Designing a minibinder against a copper amine oxidase N-terminal domain

A methionine on a loop near the start of the target lies amid side chains from two helices of the starting design, a 63-residue minibinder. The target is a copper amine oxidase N-terminal domain-containing protein from Paenibacillaceae, possibly just one domain of it. The structures are models, so every effect on binding is a prediction.

Target: MYGELNIDDMPLVSAPLLNIVNGRSEVPMRYLFELFGARVEWNKTTQTITAVKNGLSLKMTINSNIAYINGKTVHLDSPPHIIRYNTYVPLRFISESFGYEVEYNSADRSVDIWTGIMDNPSTQ

Starting design: RKRIRLSKEEKEEFRRLFEEEKRRVEKRLKKENYYRQLLNEQLKFFARFVRRKGKGDYRVRPL

Folding the sequences together gives this model.
Amino acid sequence: MYGELNIDDMPLVSAPLLNIVNGRSEVPMRYLFELFGARVEWNKTTQTITAVKNGLSLKMTINSNIAYINGKTVHLDSPPHIIRYNTYVPLRFISESFGYEVEYNSADRSVDIWTGIMDNPSTQ
Amino acid sequence: RKRIRLSKEEKEEFRRLFEEEKRRVEKRLKKENYYRQLLNEQLKFFARFVRRKGKGDYRVRPL
């Protein structure tokens, strides 16, 4: 079963499919990390992903519950894993890494990511 | 927090309209950071859509 991504309530057209099983959401890591401005590197020998952005350094390893945010150990709800050519990580890791609020909506099988990129200055 | 809240019908309408606009937008995009550029164009189009629906005047702030 696949789901949709919304960024600040905008339906994201042409996003890779989400992996949604039993109400648990896993997201295509490279697509989203790059979308949020991180540069992603893959080391196939160590099966390690690193991602960097100003003020943010992430490291994780395929099939390991241990990840790092700015050098601090974080325990993942499930290990990163590959489906076809995309690495999938728990949705919660997005929130912990980038500080964005994330919501899963089981009624329509969608994920909302609240980044603040859409702003209405008249509501300040 | 003030957030845009579109109905499901409005979201479906946006998706349909941007699918058509996307064909024109993609011809202008550079290969480097392609998805970020596409996201920015989608956000600009979305801001106009939201304005037409009377839901407010929104603008894109860079991530």

Each trial alters the parent, meaning the best design so far, and is compared with it. Changed positions always belong to the binder.

Trial 1. What follows from F to L at position 46 and Y to E at position 58? In helix 2, F46 touches the target's M10, while loop residue Y58 lies against the target's M118, D119 and N120.

Result: A large predicted loss, with no reliable placement of the binder. Less nonpolar surface, or a negative charge near the target's D119, could be responsible.

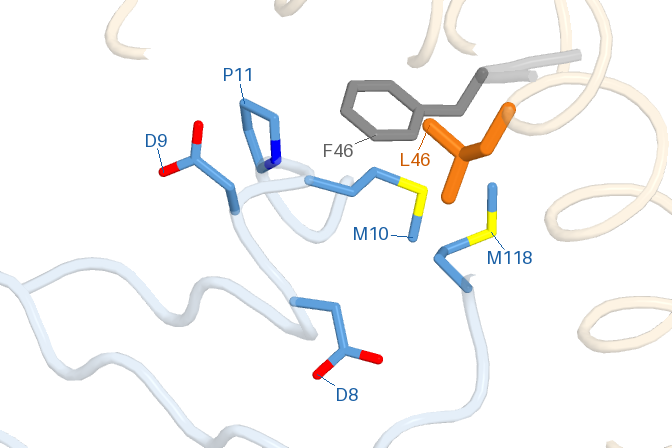
F46L near target D8, D9, M10, P11 and M118, with the old side chain gray, the new one orange and target residues blue. These views use one predicted model apiece and draw its polar contacts as dashes; the text follows the consensus of the predictions, so the two can differ.

Trial 2. How do Q to W at position 42 and R to K at position 61 fare? Q42, in helix 2, touches the target's M10, L12 and V13 and hydrogen-bonds to the V13 backbone. Loop residue R61 shares a backbone hydrogen bond with the target's I117 and a salt bridge with its D119.

Result: Predicted binding is much weaker, and the binder's position is uncertain. Tryptophan may crowd the site, but the changes cannot be separated.

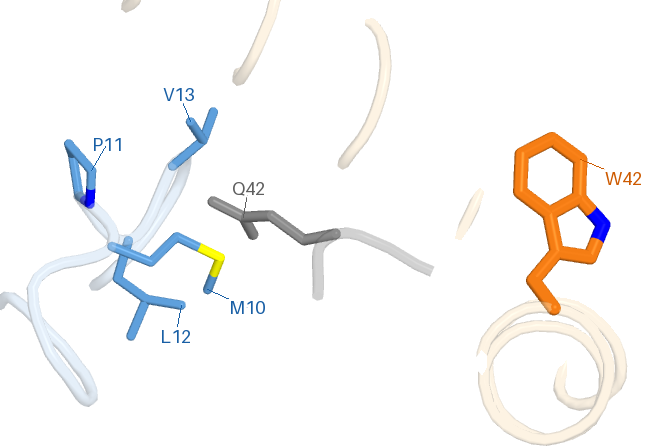
Q42W beside target M10, P11, L12 and V13.

Trial 3. What does F to R at position 14 do? This helix 1 ring rests on the target's M10 and P11.

Result: The change is predicted to weaken binding greatly, and no dependable pose emerges. A charged side chain probably suits this nonpolar patch poorly.

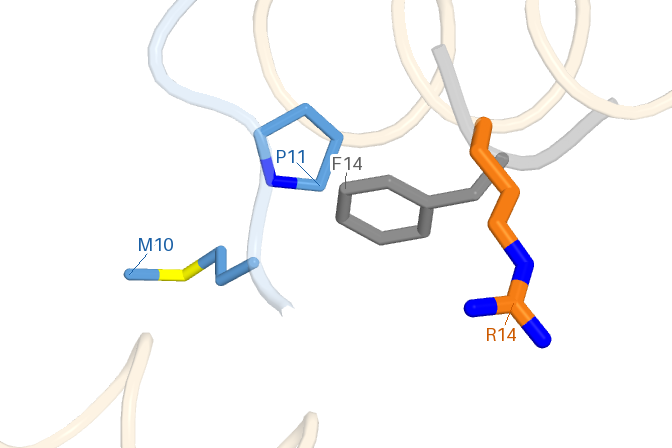
F14R with target M10 and P11.

Trial 4. What about R to Y at position 1 and R to M at position 59, both in loops? R1 forms a salt bridge with the target's E101. R59 meets the target's P121 and bonds to its D119, backbone to backbone.

Result: A predicted loss. M59 keeps those contacts, but Y1 only grazes the target's D119 and T123. Binder R3 also loses its salt bridge to target E103, so poorer charge pairing may contribute.

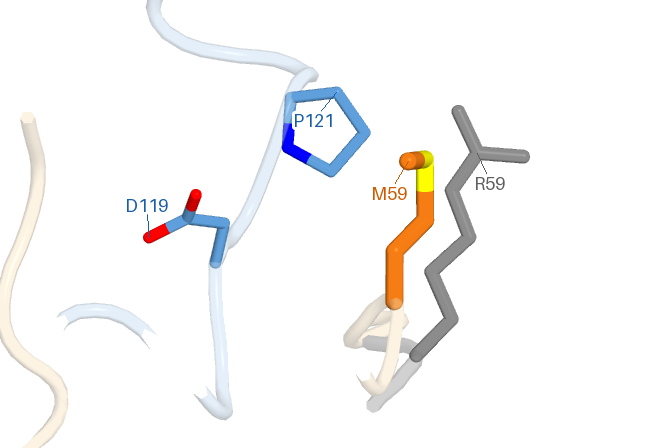
R59M next to target D119 and P121.

Trial 5. How does F to I at position 14 compare with the parent, whose ring covers the target's M10 and P11?

Result: Predicted binding is weaker. I14 reaches P11 but not M10, and binder Q42 slips off target L12 and V13. Isoleucine fares better than arginine, suggesting that both nonpolar character and reach matter.

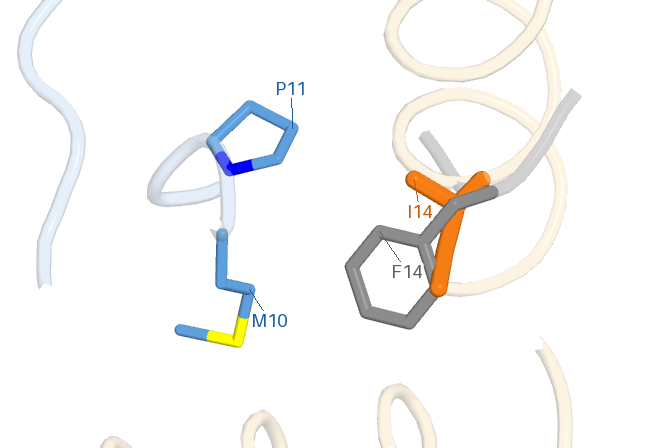
F14I with target M10 and P11.

Trial 6. What comes of L to I at position 29 and Y to W at position 58? Loop residue L29 has no lasting contact with the target, while Y58 meets the target's M118, D119 and N120.

Result: A large predicted gain, and this becomes the parent. W58 keeps the same neighbors, I29 stays clear of the target, and binder I4 and F46 now reach target M118. The broader ring may fit better, though neither change is tested alone.

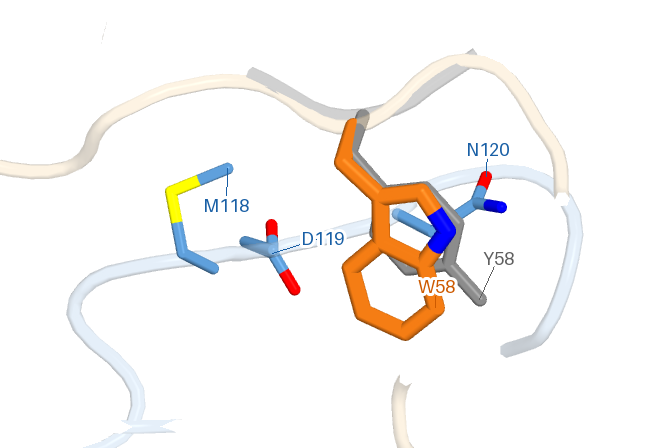
Y58W against target M118, D119 and N120.

Trial 7. What is the effect of R to A at position 5? This loop arginine now only brushes the target's D9 and W114.

Result: Predicted binding is essentially unchanged, so the parent stays. A5 makes no steady contact and nearby contacts reshuffle, suggesting that the arginine adds little.

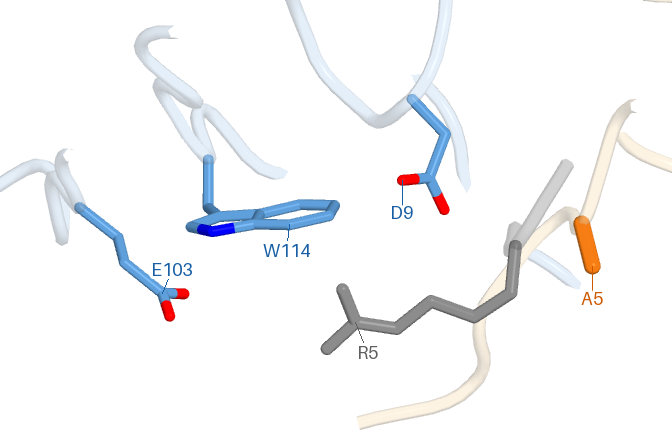
R5A near target D9, E103 and W114.

Trial 8. What does Y do in place of R at position 1, on its own? In this parent, R1 has no persistent partner on the target.

Result: No appreciable predicted change. Y1 skims the target's T123. With no salt bridge left to lose, this does not settle which change mattered in trial 4.

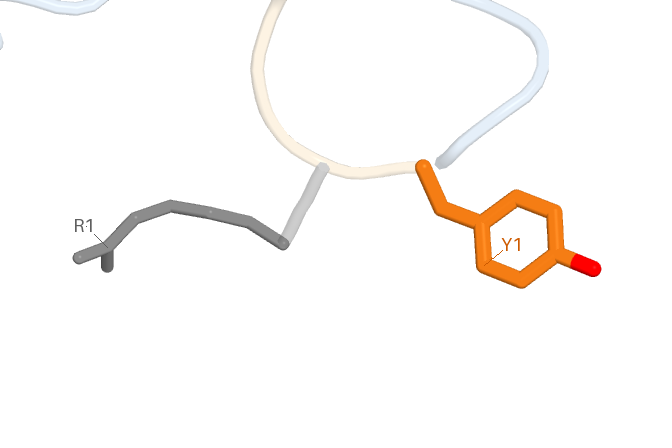
R1Y, with no target residue close enough to be drawn.

Trial 9. What happens with F to H at position 18? F18, in helix 1, leans on the target's V13.

Result: Predicted binding is far weaker. H18 still touches V13, but binder Q42 loses both its packing and its hydrogen bond there. The smaller, more polar ring may support this region less well.

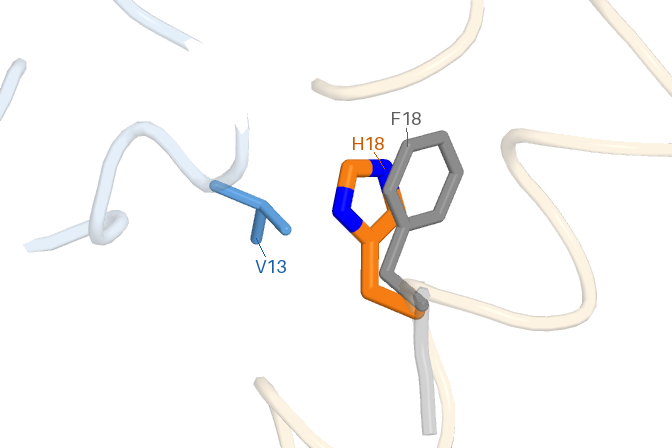
F18H beside target V13.

Trial 10. How does N to M at position 40 play out? N40, in helix 2, makes no regular contact with the target.

Result: This is predicted to strengthen binding and is carried forward. M40 reaches the target's I117, plausibly extending the nonpolar interface, although contacts in the binder's opening loop also shift.

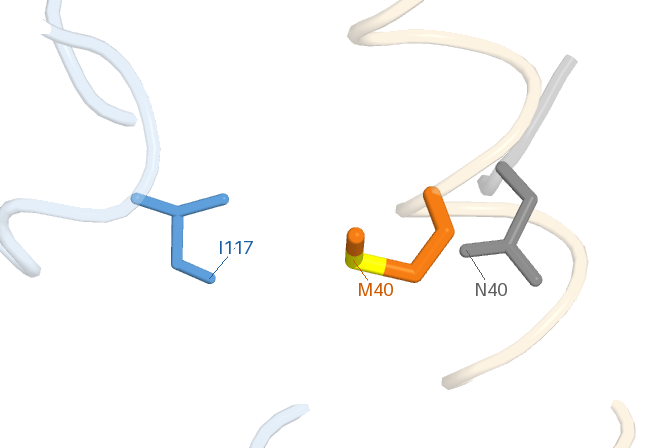
N40M with target I117.

Trial 11. What follows from K to E at position 22? This helix 1 lysine hydrogen-bonds to the target's S14.

Result: A large predicted loss, leaving the binding pose unresolved. Glutamate cannot donate that hydrogen bond, and it adds negative charge against an acidic target, either of which could matter.

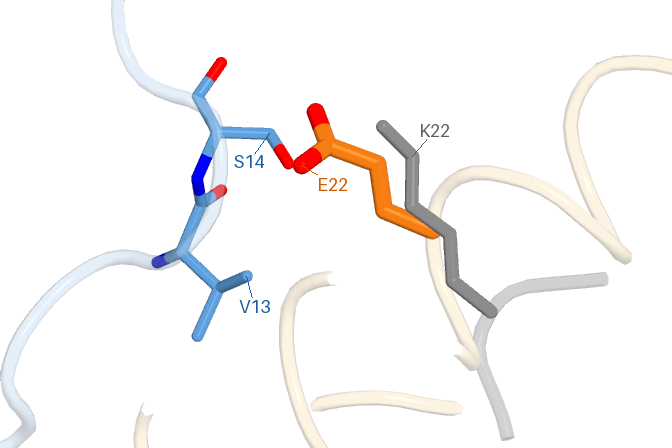
K22E near target V13 and S14.

Trial 12. What about L to F at position 39? L39, in helix 2, contacts the target's I7 and L35.

Result: Predicted binding is stronger, making this the parent. F39 keeps both partners and adds the target's M10 and L12, so the ring probably fills this hydrophobic space more fully.

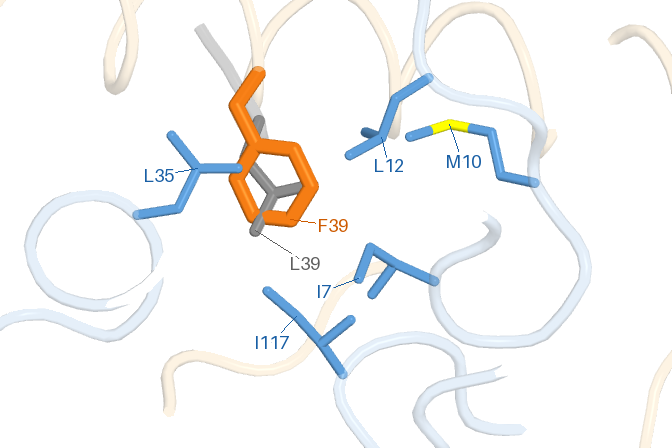
L39F among target I7, M10, L12, L35 and I117.

Trial 13. How do K to E at position 2 and L to M at position 43 fare? Loop residue K2 touches the target's Q124, and L43, in helix 2, sits against the target's M10, I117 and M118.

Result: The pair is predicted to weaken binding. M43 keeps the same partners, and E2 hydrogen-bonds to the target's N120. These contacts offer no clear explanation.

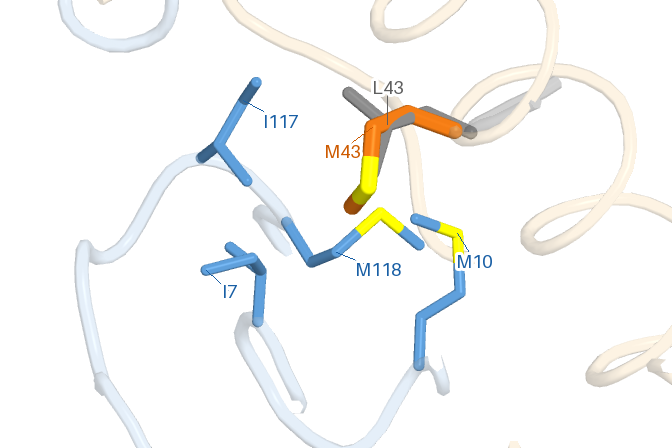
L43M among target I7, M10, I117 and M118.

Trial 14. What comes of F to L at position 18 and V to F at position 60? F18 rests on the target's V13, and loop residue V60 on the target's I117.

Result: A large predicted loss. L18 still meets V13, and F60 touches M118 as well as I117. Binder Q42 no longer packs against V13, echoing trial 9, and binder R61 leaves target D119. Either change could be responsible.

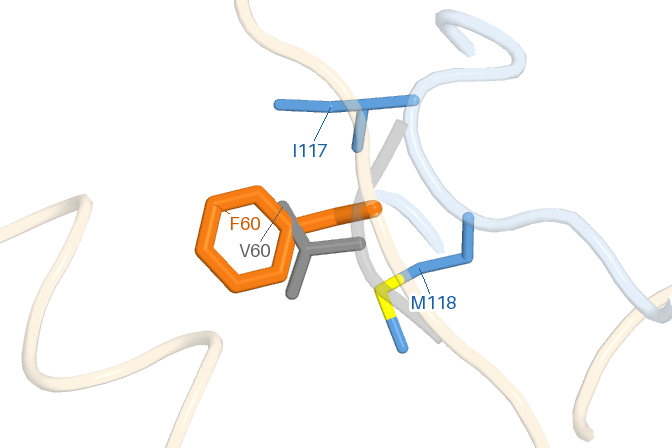
V60F beside target I117 and M118.

Trial 15. What does R to Q at position 1 do? R1 again lacks a steady contact with the target.

Result: Predicted binding stays about level, and the parent is kept. Q1 only brushes the target's T123, consistent with a loose, tolerant chain end.

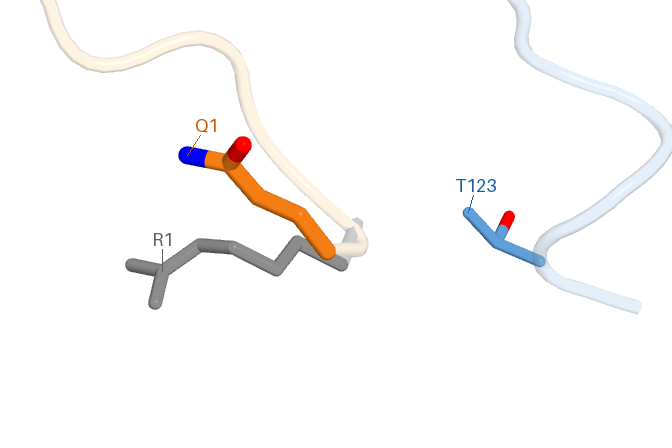
R1Q near target T123.

Trial 16. What happens with R to F at position 15 and R to I at position 61? R15, in helix 1, forms a salt bridge with the target's E4. R61 touches the target's D119 and bonds through its backbone to the target's I117.

Result: Predicted binding is weaker. I61 preserves those contacts, while F15 settles on the target's P11 and V13, and binder K11 takes over the pairing with E4. Removing two positive charges may be the cost.

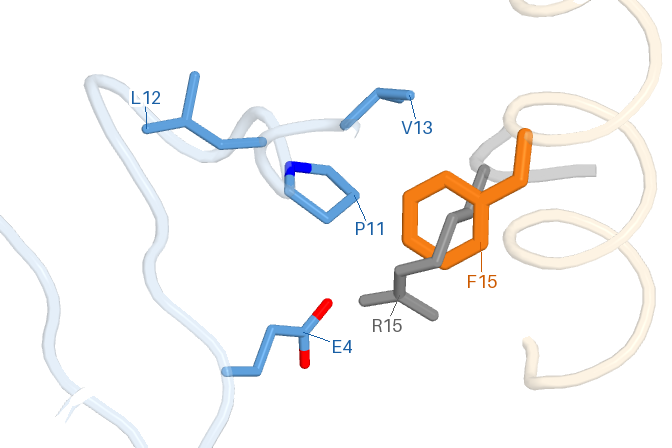
R15F near target E4, P11, L12 and V13.

The best design overall comes from trial 12 and carries I29, F39, M40 and W58. Its predicted binding is much stronger than the starting design's, and its interface is modeled with confidence.

Final design: RKRIRLSKEEKEEFRRLFEEEKRRVEKRIKKENYYRQLFMEQLKFFARFVRRKGKGDWRVRPL

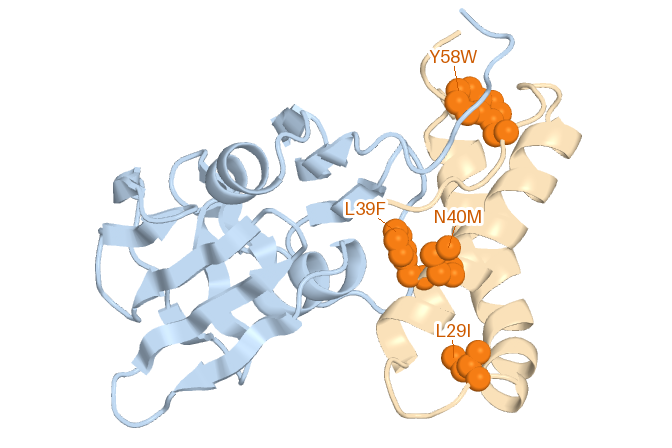
The final complex, with the target pale blue, the binder pale orange and side chains that differ from the start as orange spheres.

The predictions favor a binder that covers the target's M10, V13 and I117 region with nonpolar side chains. Phenylalanine is preferred at binder positions 14, 18 and 39. Methionine beats asparagine at 40, although its contact with target I117 is not steady in the final model. W58 with I29 is favored as a pair. Binder Q42, L43, F46 and V60 complete the packing, but are only ever changed alongside other residues, so their individual importance is uncertain.

Around this core, the models favor keeping binder K22 by target S14 and, more tentatively, positive residues near target E4, D9 and E101. Binder positions 59 and 61 make backbone hydrogen bonds that can survive a change of side chain, while 1 and 5 appear tolerant in the later parents. The predictions argue against smaller or polar replacements at 14 and 18, and against a negative charge at 22.